# Side-chain replacements in a nanobody against the PhoH2 PINc domain

A histidine at the end of a loop, just ahead of a β-strand and beside an alanine-rich helix, marked the site studied on the PINc domain of Mycolicibacterium smegmatis PhoH2. The binder was a 125-residue nanobody. All structures and outcomes reported here were computed, and none was measured in a laboratory.

Target sequence: RTYVLDTSVLLSDPWACTRFAEHEVVVPLVVISELEAKRHHHELGWFARQALRMFDDMRLEHGRLDQPVPVGTQGGTLHVELNHSDPSVLPAGFRNDSNDARILTVAANLAAEGKHVTLVSKDIPLRV

Starting nanobody: EVQLVESGGGVVQPGGSLRLSCAASGFTFSKYSMSWVRQAPGKGPEWVSSIFGTDGDTLYADSVKGRFTISRDNSKNTLYLQMNSLRPEDTALYYCARDIAIEIGNLVQTFIQHSSQGTLVTVSS

Predicted starting complex, target first:
Amino acid sequence: RTYVLDTSVLLSDPWACTRFAEHEVVVPLVVISELEAKRHHHELGWFARQALRMFDDMRLEHGRLDQPVPVGTQGGTLHVELNHSDPSVLPAGFRNDSNDARILTVAANLAAEGKHVTLVSKDIPLRV
Amino acid sequence: EVQLVESGGGVVQPGGSLRLSCAASGFTFSKYSMSWVRQAPGKGPEWVSSIFGTDGDTLYADSVKGRFTISRDNSKNTLYLQMNSLRPEDTALYYCARDIAIEIGNLVQTFIQHSSQGTLVTVSS
Repeated sequence: RTYVLDTSVLLSDPWACTRFAEHEVVVPLVVISELEAKRHHHELGWFARQALRMFDDMRLEHGRLDQPVPVGTQGGTLHVELNHSDPSVLPAGFRNDSNDARILTVAANLAAEGKHVTLVSKDIPLRV
Repeated sequence: EVQLVESGGGVVQPGGSLRLSCAASGFTFSKYSMSWVRQAPGKGPEWVSSIFGTDGDTLYADSVKGRFTISRDNSKNTLYLQMNSLRPEDTALYYCARDIAIEIGNLVQTFIQHSSQGTLVTVSS
């Protein structure tokens, strides 16, 4: 019921946030930063720019994205998560400065509140 | 102080059933996700099942799907695991945990916050 999107999903499908029906979609702030870093990438730039344009359009329509806004046609919501960054929810082996670890940390903090969290990625899942 | 106390282990024949219980105290039980984890002799811990606090959704390891059922009774602060169609490979120390469970692809990644000491389940002829 809570979907955390990583960067690889948005680089494959810039409009992915509209595809989760009535569920909550969470985009960690670091994902926005990674999309910005890809704006001029020779292969991925177009996808990054489309995703960023979509977020800009939503911000213009709704005023802010750090609070839930409606997406899709089935009652779903989206927000950009500025918080939930406490690394202590993870074992030391998972704590580092990588963007993947920061995304996992957001998902873990949300799950620590009792939410059923799915981290949506095109990349390999982390295993303990 | 968080406390988790499990019970219900024992010896059963293959094909038998057992029901494990885990009594929780020291925290607001209904807010937290809970899991069952098992450890067979000489092996590392294996996640078995989780139940979420917010919506009561359940997840199962492929090895137990269709045979085990996790449930909770928030009025009694108790977590349950109904184990049916038991097999020798289910032999393990079973413990309950308050943990963080995240679905990633087809896998569930878990991080244990607190755990019980365990109850032994032996499935043998």

Residues were numbered sequentially along each chain, without an antibody numbering scheme. In the starting model, the binder's CDR2 loop lay against target Gly114, Lys115 and His116. Its CDR3 loop covered the target helix around Ala108 and paired with the strand from Val117 to Leu119. Each variant was compared with its parent sequence, the best design up to that point.

## CDR3 and the target helix

When T110Y was put into the binder, predicted affinity fell. Neither threonine nor tyrosine kept a steady contact with the target, and binder Asp57 gained a salt bridge to target Arg1, so the contacts did not explain the loss.

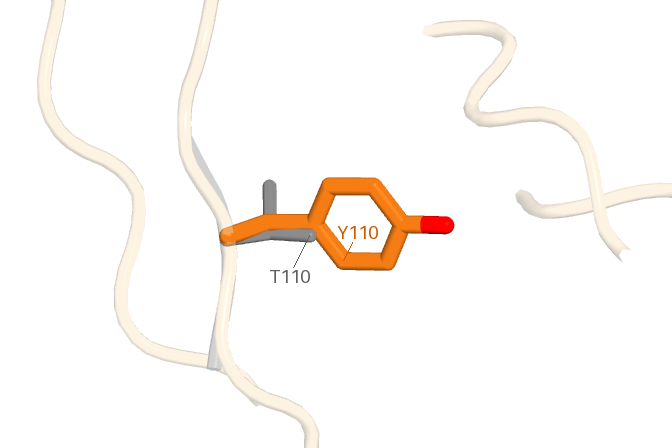
T110Y, with the old side chain gray and the new one orange; target residues, blue in close-ups, were too distant to draw here. Here and below, any dashes link polar atoms that lie close in one sampled model; the text goes by what most predictions agree on, which may be fewer bonds.

The modelled grip of the I102E variant loosened sharply. Binder Ile102 had rested on target Ala107 and Ala108, whereas the variant had no reliable placement. Burying a carboxylate against these methyl groups was probably too costly.

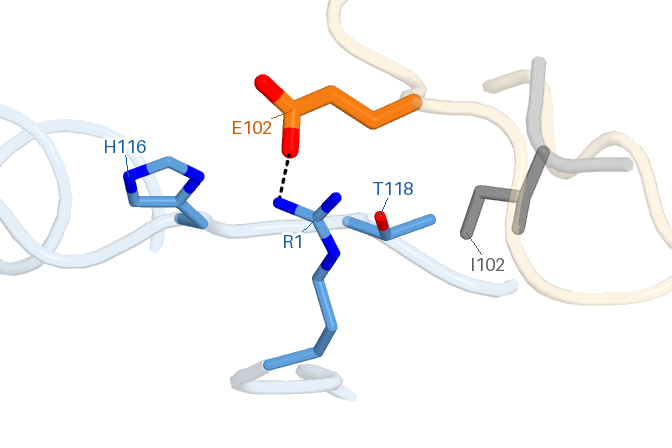
I102E with target Arg1, His116 and Thr118, the old binder overlaid on the new pose.

Introducing S33Y+L107E greatly decreased predicted affinity and left the binding mode uncertain. Binder Ser33 had grazed target Ala111 and Gly114, while binder Leu107 had no lasting partner. Crowding by tyrosine was plausible but could not be separated from the effect of the new charge.

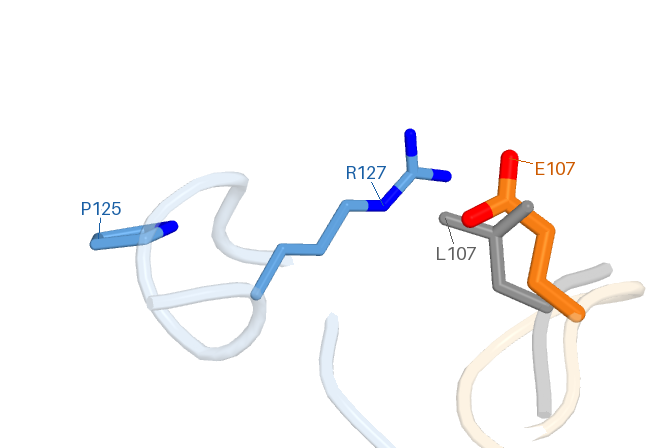
L107E near target Pro125 and Arg127.

## CDR2 and the histidine loop

With F52T in the binder, expected affinity fell steeply. Binder Phe52 had lain against target His116, and with threonine no convincing complex formed. The short side chain probably could not replace the broad aromatic face offered to the imidazole.

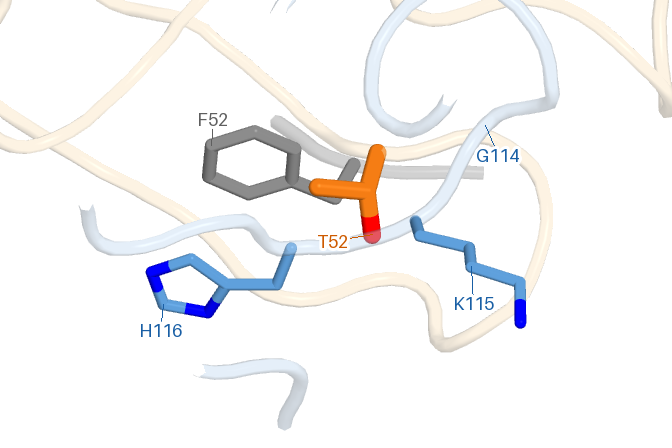
F52T beside target Gly114, Lys115 and His116.

The predicted grip of the L59D+I100F variant was far looser, and its position was unresolved. Binder Leu59 had only brushed target His116, but binder Ile100 had nestled among target Val89, Ala108, Ala111 and Ala112. Phenylalanine may have overfilled this patch, although the aspartate could also have contributed.

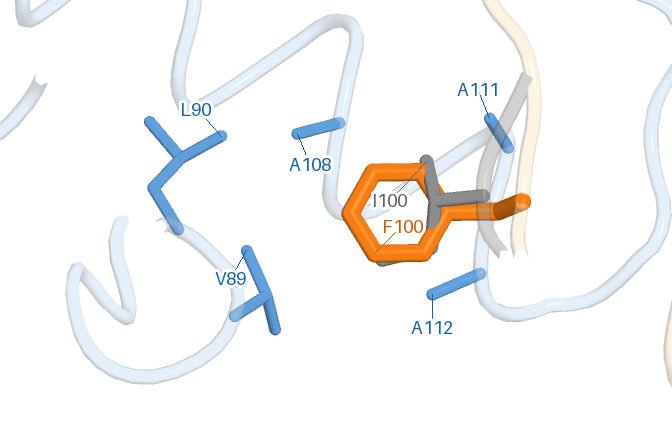
I100F among target Val89, Leu90, Ala108, Ala111 and Ala112.

Introducing D55S left computed affinity essentially unchanged. Aspartate had skimmed target His116, and serine skimmed both it and Gly114, suggesting that the charge was dispensable. Binder Glu103 gained packing against target His116, and binder Gln109 a hydrogen bond to the target Leu126 backbone, without net benefit.

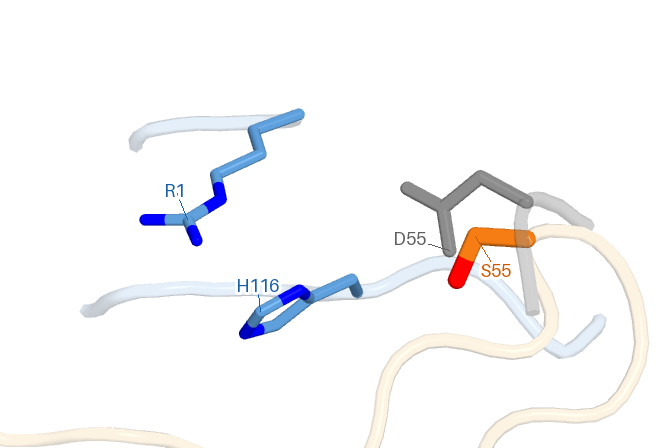
D55S near target Arg1 and His116.

## CDR3 along the target strand

When E103V+I104L was put into the binder, predicted affinity dropped greatly and no dependable pose remained. Binder Glu103 had hydrogen-bonded to target His116 and Thr118 while its backbone paired with Val117 and Leu119. Binder Ile104 had leaned on that same leucine. Valine could not supply the side-chain hydrogen bonds, a likely cause, though neither replacement was tested alone.

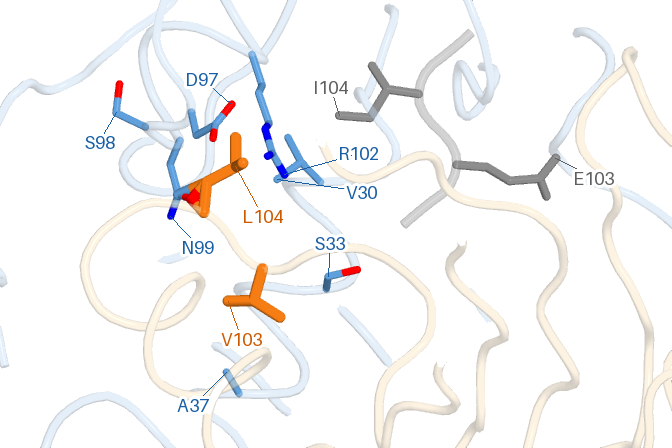
E103V+I104L with target residues including Val30, Ser33, Asp97 and Arg102, the old binder overlaid on the new pose.

The modelled grip of the L107W variant neither tightened nor loosened appreciably. Tryptophan lay against target Arg127, where leucine had made no steady contact. Indole rings often pair well with arginine, but this contact apparently added little.

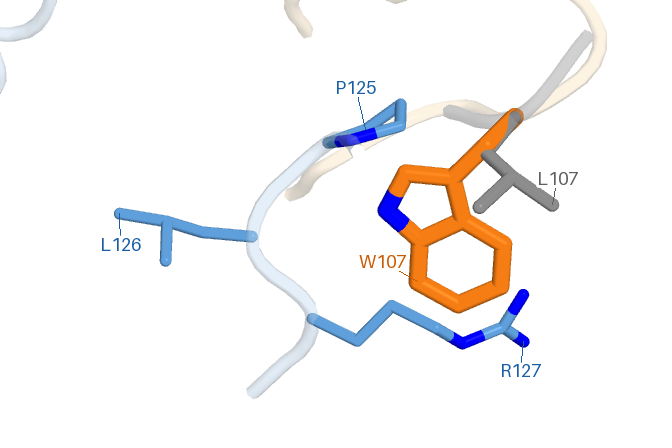
L107W beside target Pro125, Leu126 and Arg127.

Introducing E103W severely decreased predicted affinity. The hydrogen bonds from binder Glu103 to target His116 and the adjoining strand gave way to an ill-defined complex. This single replacement suggested that a bulky ring was a poor substitute for a flexible hydrogen-bond acceptor.

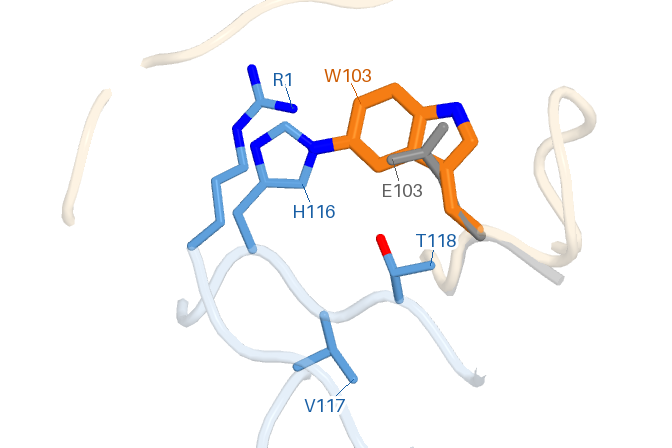
E103W with target Arg1, His116, Val117 and Thr118.

When I102L was put into the binder, expected affinity rose slightly. Leucine kept the contacts with target Ala107 and Ala108 and also reached Ala111 and Val117, while binder Gly105 gained a backbone hydrogen bond with target Leu119. Branching farther from the backbone may have fitted the space between helix and strand better. This variant replaced the starting design as the parent sequence.

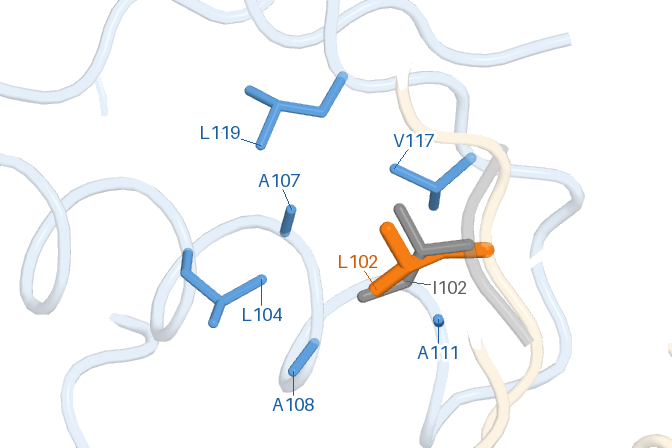
I102L among target Leu104, Ala107, Ala108, Ala111, Val117 and Leu119.

The computed grip of the G105N variant stayed about the same. Asparagine preserved glycine's pairing with target Leu119, hydrogen-bonded to the backbones of Ser121 and Ile124, and touched Ile124 and Leu126. Binder Phe52, however, lost a contact with target Lys115. That loss, or the cost of desolvating the amide, may have offset the gains, and glycine was retained.

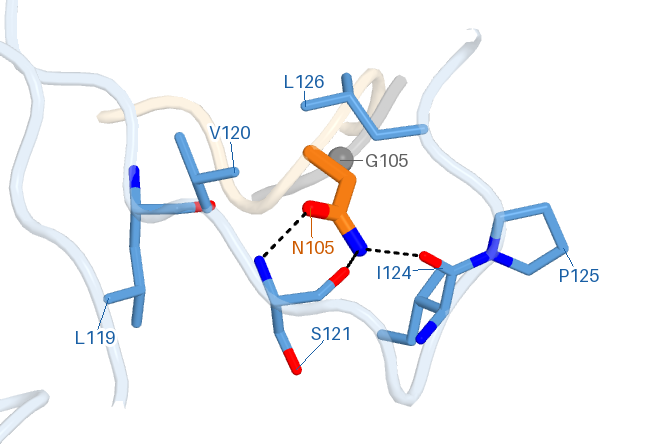
G105N with target Leu119, Ser121, Ile124 and Leu126.

## Around the target loop and amino terminus

Introducing K31S+S33T increased predicted affinity, and both replacements entered the parent sequence. Before and after, binder position 31 only grazed target Glu113 and Gly114, and position 33 only grazed target Ala111 and Gly114. The contacts neither explained the gain nor assigned it to one replacement.

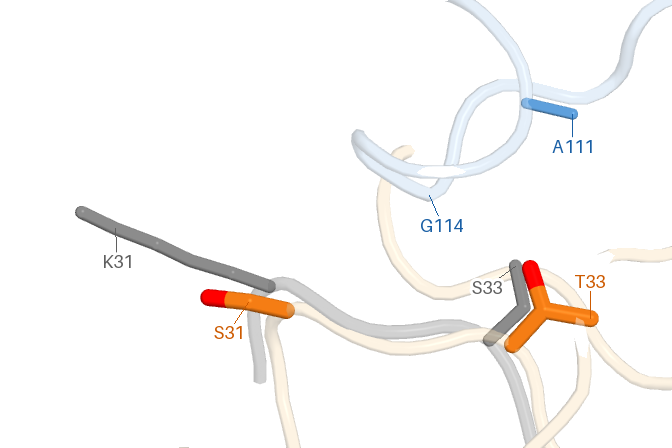
K31S+S33T near target Ala111 and Gly114.

When T54Y was put into the binder, modelled affinity held roughly level. Tyrosine kept the backbone pairing with target Gly114 but traded threonine's side-chain hydrogen bonds to the Gly114 and Lys115 backbones for packing against Lys115. Binder Leu102 also lost touch with target Val117. The changes appeared to balance, and threonine stayed.

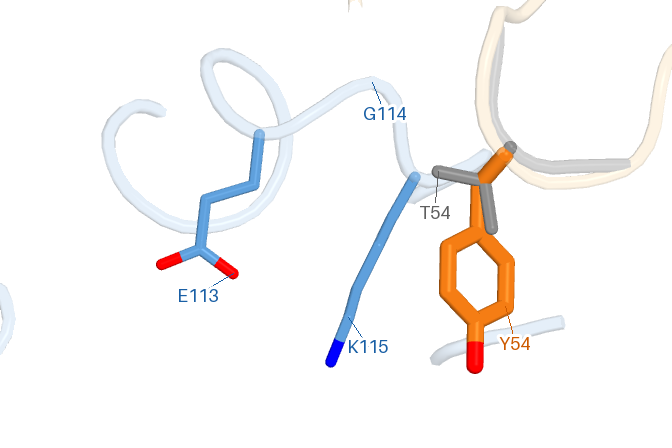
T54Y beside target Glu113, Gly114 and Lys115.

The predicted grip of the D57L+E103S variant loosened drastically, leaving no trustworthy placement. Both binder carboxylates had hydrogen-bonded to target His116, and in this parent sequence binder Glu103 also formed a salt bridge with target Arg1. Removing both probably dismantled this polar network, though their separate shares were unknown.

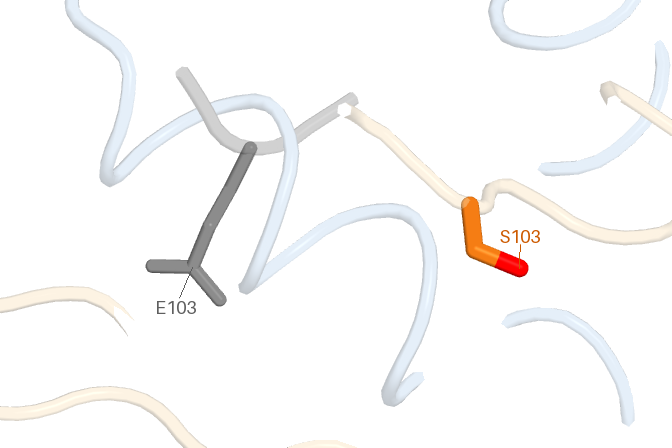
E103S, with the old binder overlaid on the new pose and no target residue near enough to draw.

Introducing T28G+D55E increased computed affinity, and the pair was carried forward. Binder position 28 made no stable contact in either form. Binder Glu55 hydrogen-bonded to the backbone of target Arg1, whereas aspartate had merely brushed target His116. The longer reach was a plausible cause, but glycine could also have helped by altering CDR1.

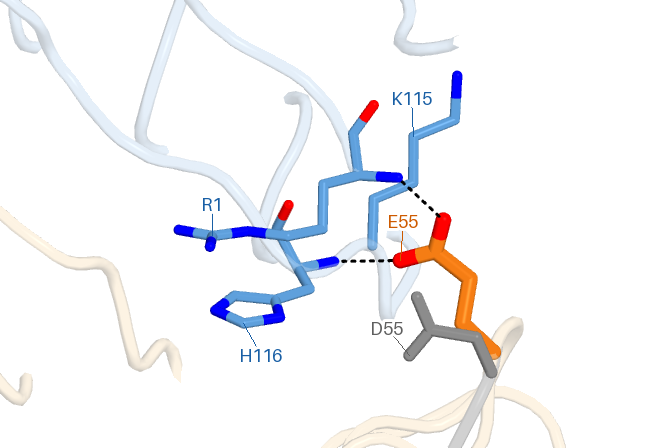
D55E with target Arg1, Lys115 and His116.

## CDR3 across the strand and hydrophobic surface

With E103Y in the binder, predicted affinity fell sharply and the pose became uncertain. Binder Glu103 had linked target Arg1, His116 and Thr118. Tyrosine could also form hydrogen bonds, so the result suggested that glutamate's charge or shape mattered as well.

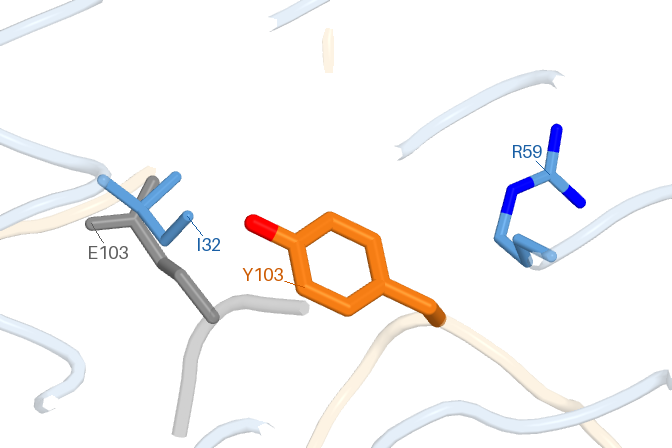
E103Y with target Ile32 and Arg59, the old binder overlaid on the new pose.

The modelled grip of the A101V variant tightened, making it the parent sequence. Alanine had lightly touched target Ala111, and valine added only a glancing contact with target Val117. These contacts explained little, although β-branching may have favored an extended CDR3 backbone.

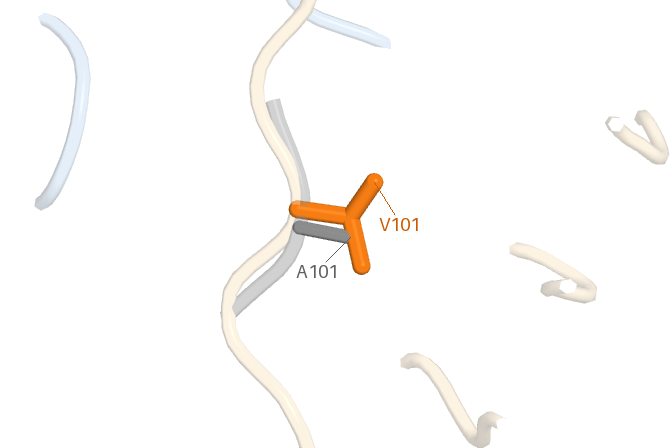
A101V, with no target residue close enough to draw.

Introducing L102Y+Q109V greatly decreased expected affinity, and no well-defined complex emerged. Binder Leu102 had sat between the target's helix alanines and Val117, and binder Gln109 against target Val128. Tyrosine was possibly too large for that space, but loss of the glutamine could not be excluded as a cause.

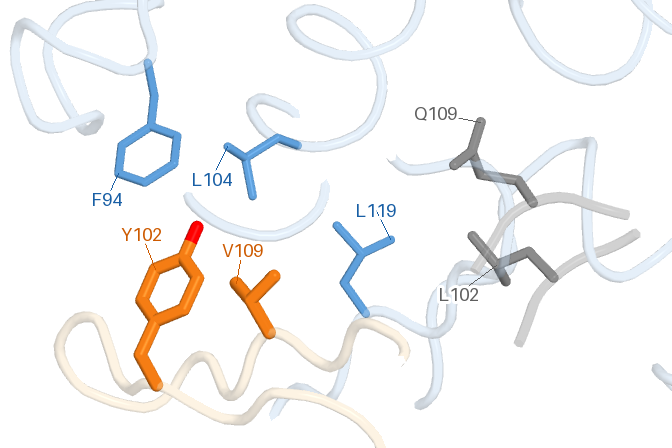
L102Y+Q109V with target Phe94, Leu104 and Leu119, the old binder overlaid on the new pose.

When F52Q+F111M was put into the binder, predicted affinity fell steeply and the nanobody could not be reliably placed. Binder Phe52 had covered target Lys115 and His116, and binder Phe111 had met target Leu90, Pro91 and Phe94. Given the F52T result, losing the ring at position 52 might have sufficed, so the effect of methionine remained open.

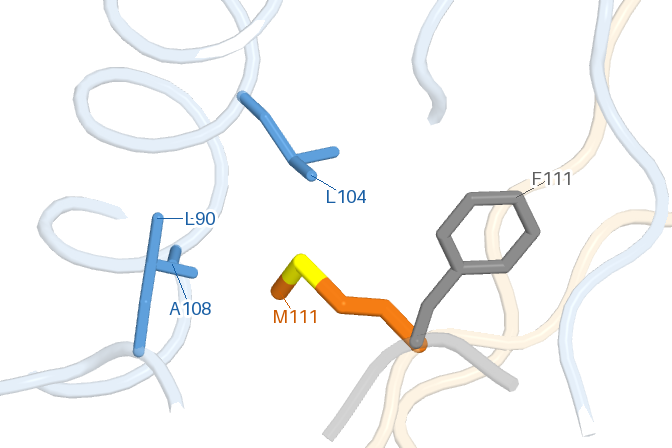
F111M with target Leu90, Leu104 and Ala108, the old binder overlaid on the new pose.

## The interface as a whole

The best design carried T28G+K31S+S33T+D55E+A101V+I102L. It was predicted to bind far better than the starting nanobody, with moderate confidence in the modelled interface.

Final nanobody: EVQLVESGGGVVQPGGSLRLSCAASGFGFSSYTMSWVRQAPGKGPEWVSSIFGTEGDTLYADSVKGRFTISRDNSKNTLYLQMNSLRPEDTALYYCARDIVLEIGNLVQTFIQHSSQGTLVTVSS

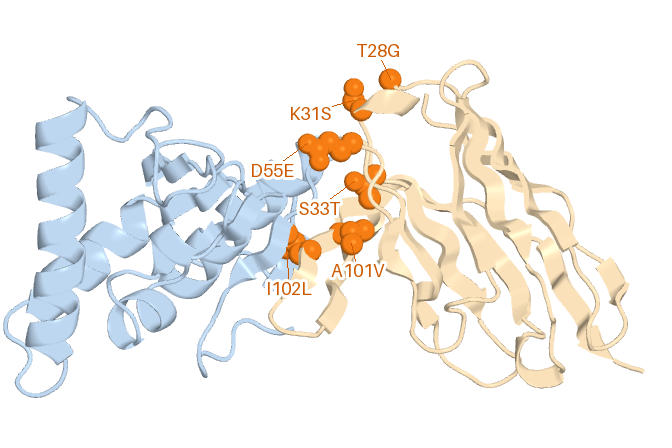
The final complex, with the target pale blue, the binder pale orange and side chains that differ from the start shown as orange spheres.

The predictions favored a binder that combined hydrophobic packing with backbone pairing. Medium-sized aliphatic side chains at binder positions 100 and 102 suited the target's helix alanines, with leucine slightly preferred at 102, while binder Phe111 covered the patch around target Pro91. The backbones of binder Glu103 and Gly105 paired with the target strand, and those of binder Gly53 and Thr54 with target Gly114. Around target His116, the favored designs kept an aromatic ring at binder position 52 and carboxylates at 57 and 103, although Asp57 was never tested alone.

The predictions disfavored a negative charge at binder position 102, small polar substitutes for Phe52 and every variant lacking Glu103. Paired replacements also cautioned against aromatic bulk at 100 and 102. Larger side chains at 54, 105 and 107 made new contacts without clear benefit. The computed gains came instead from modest changes in length or branching that left the hydrophobic contacts and the network around target His116 intact.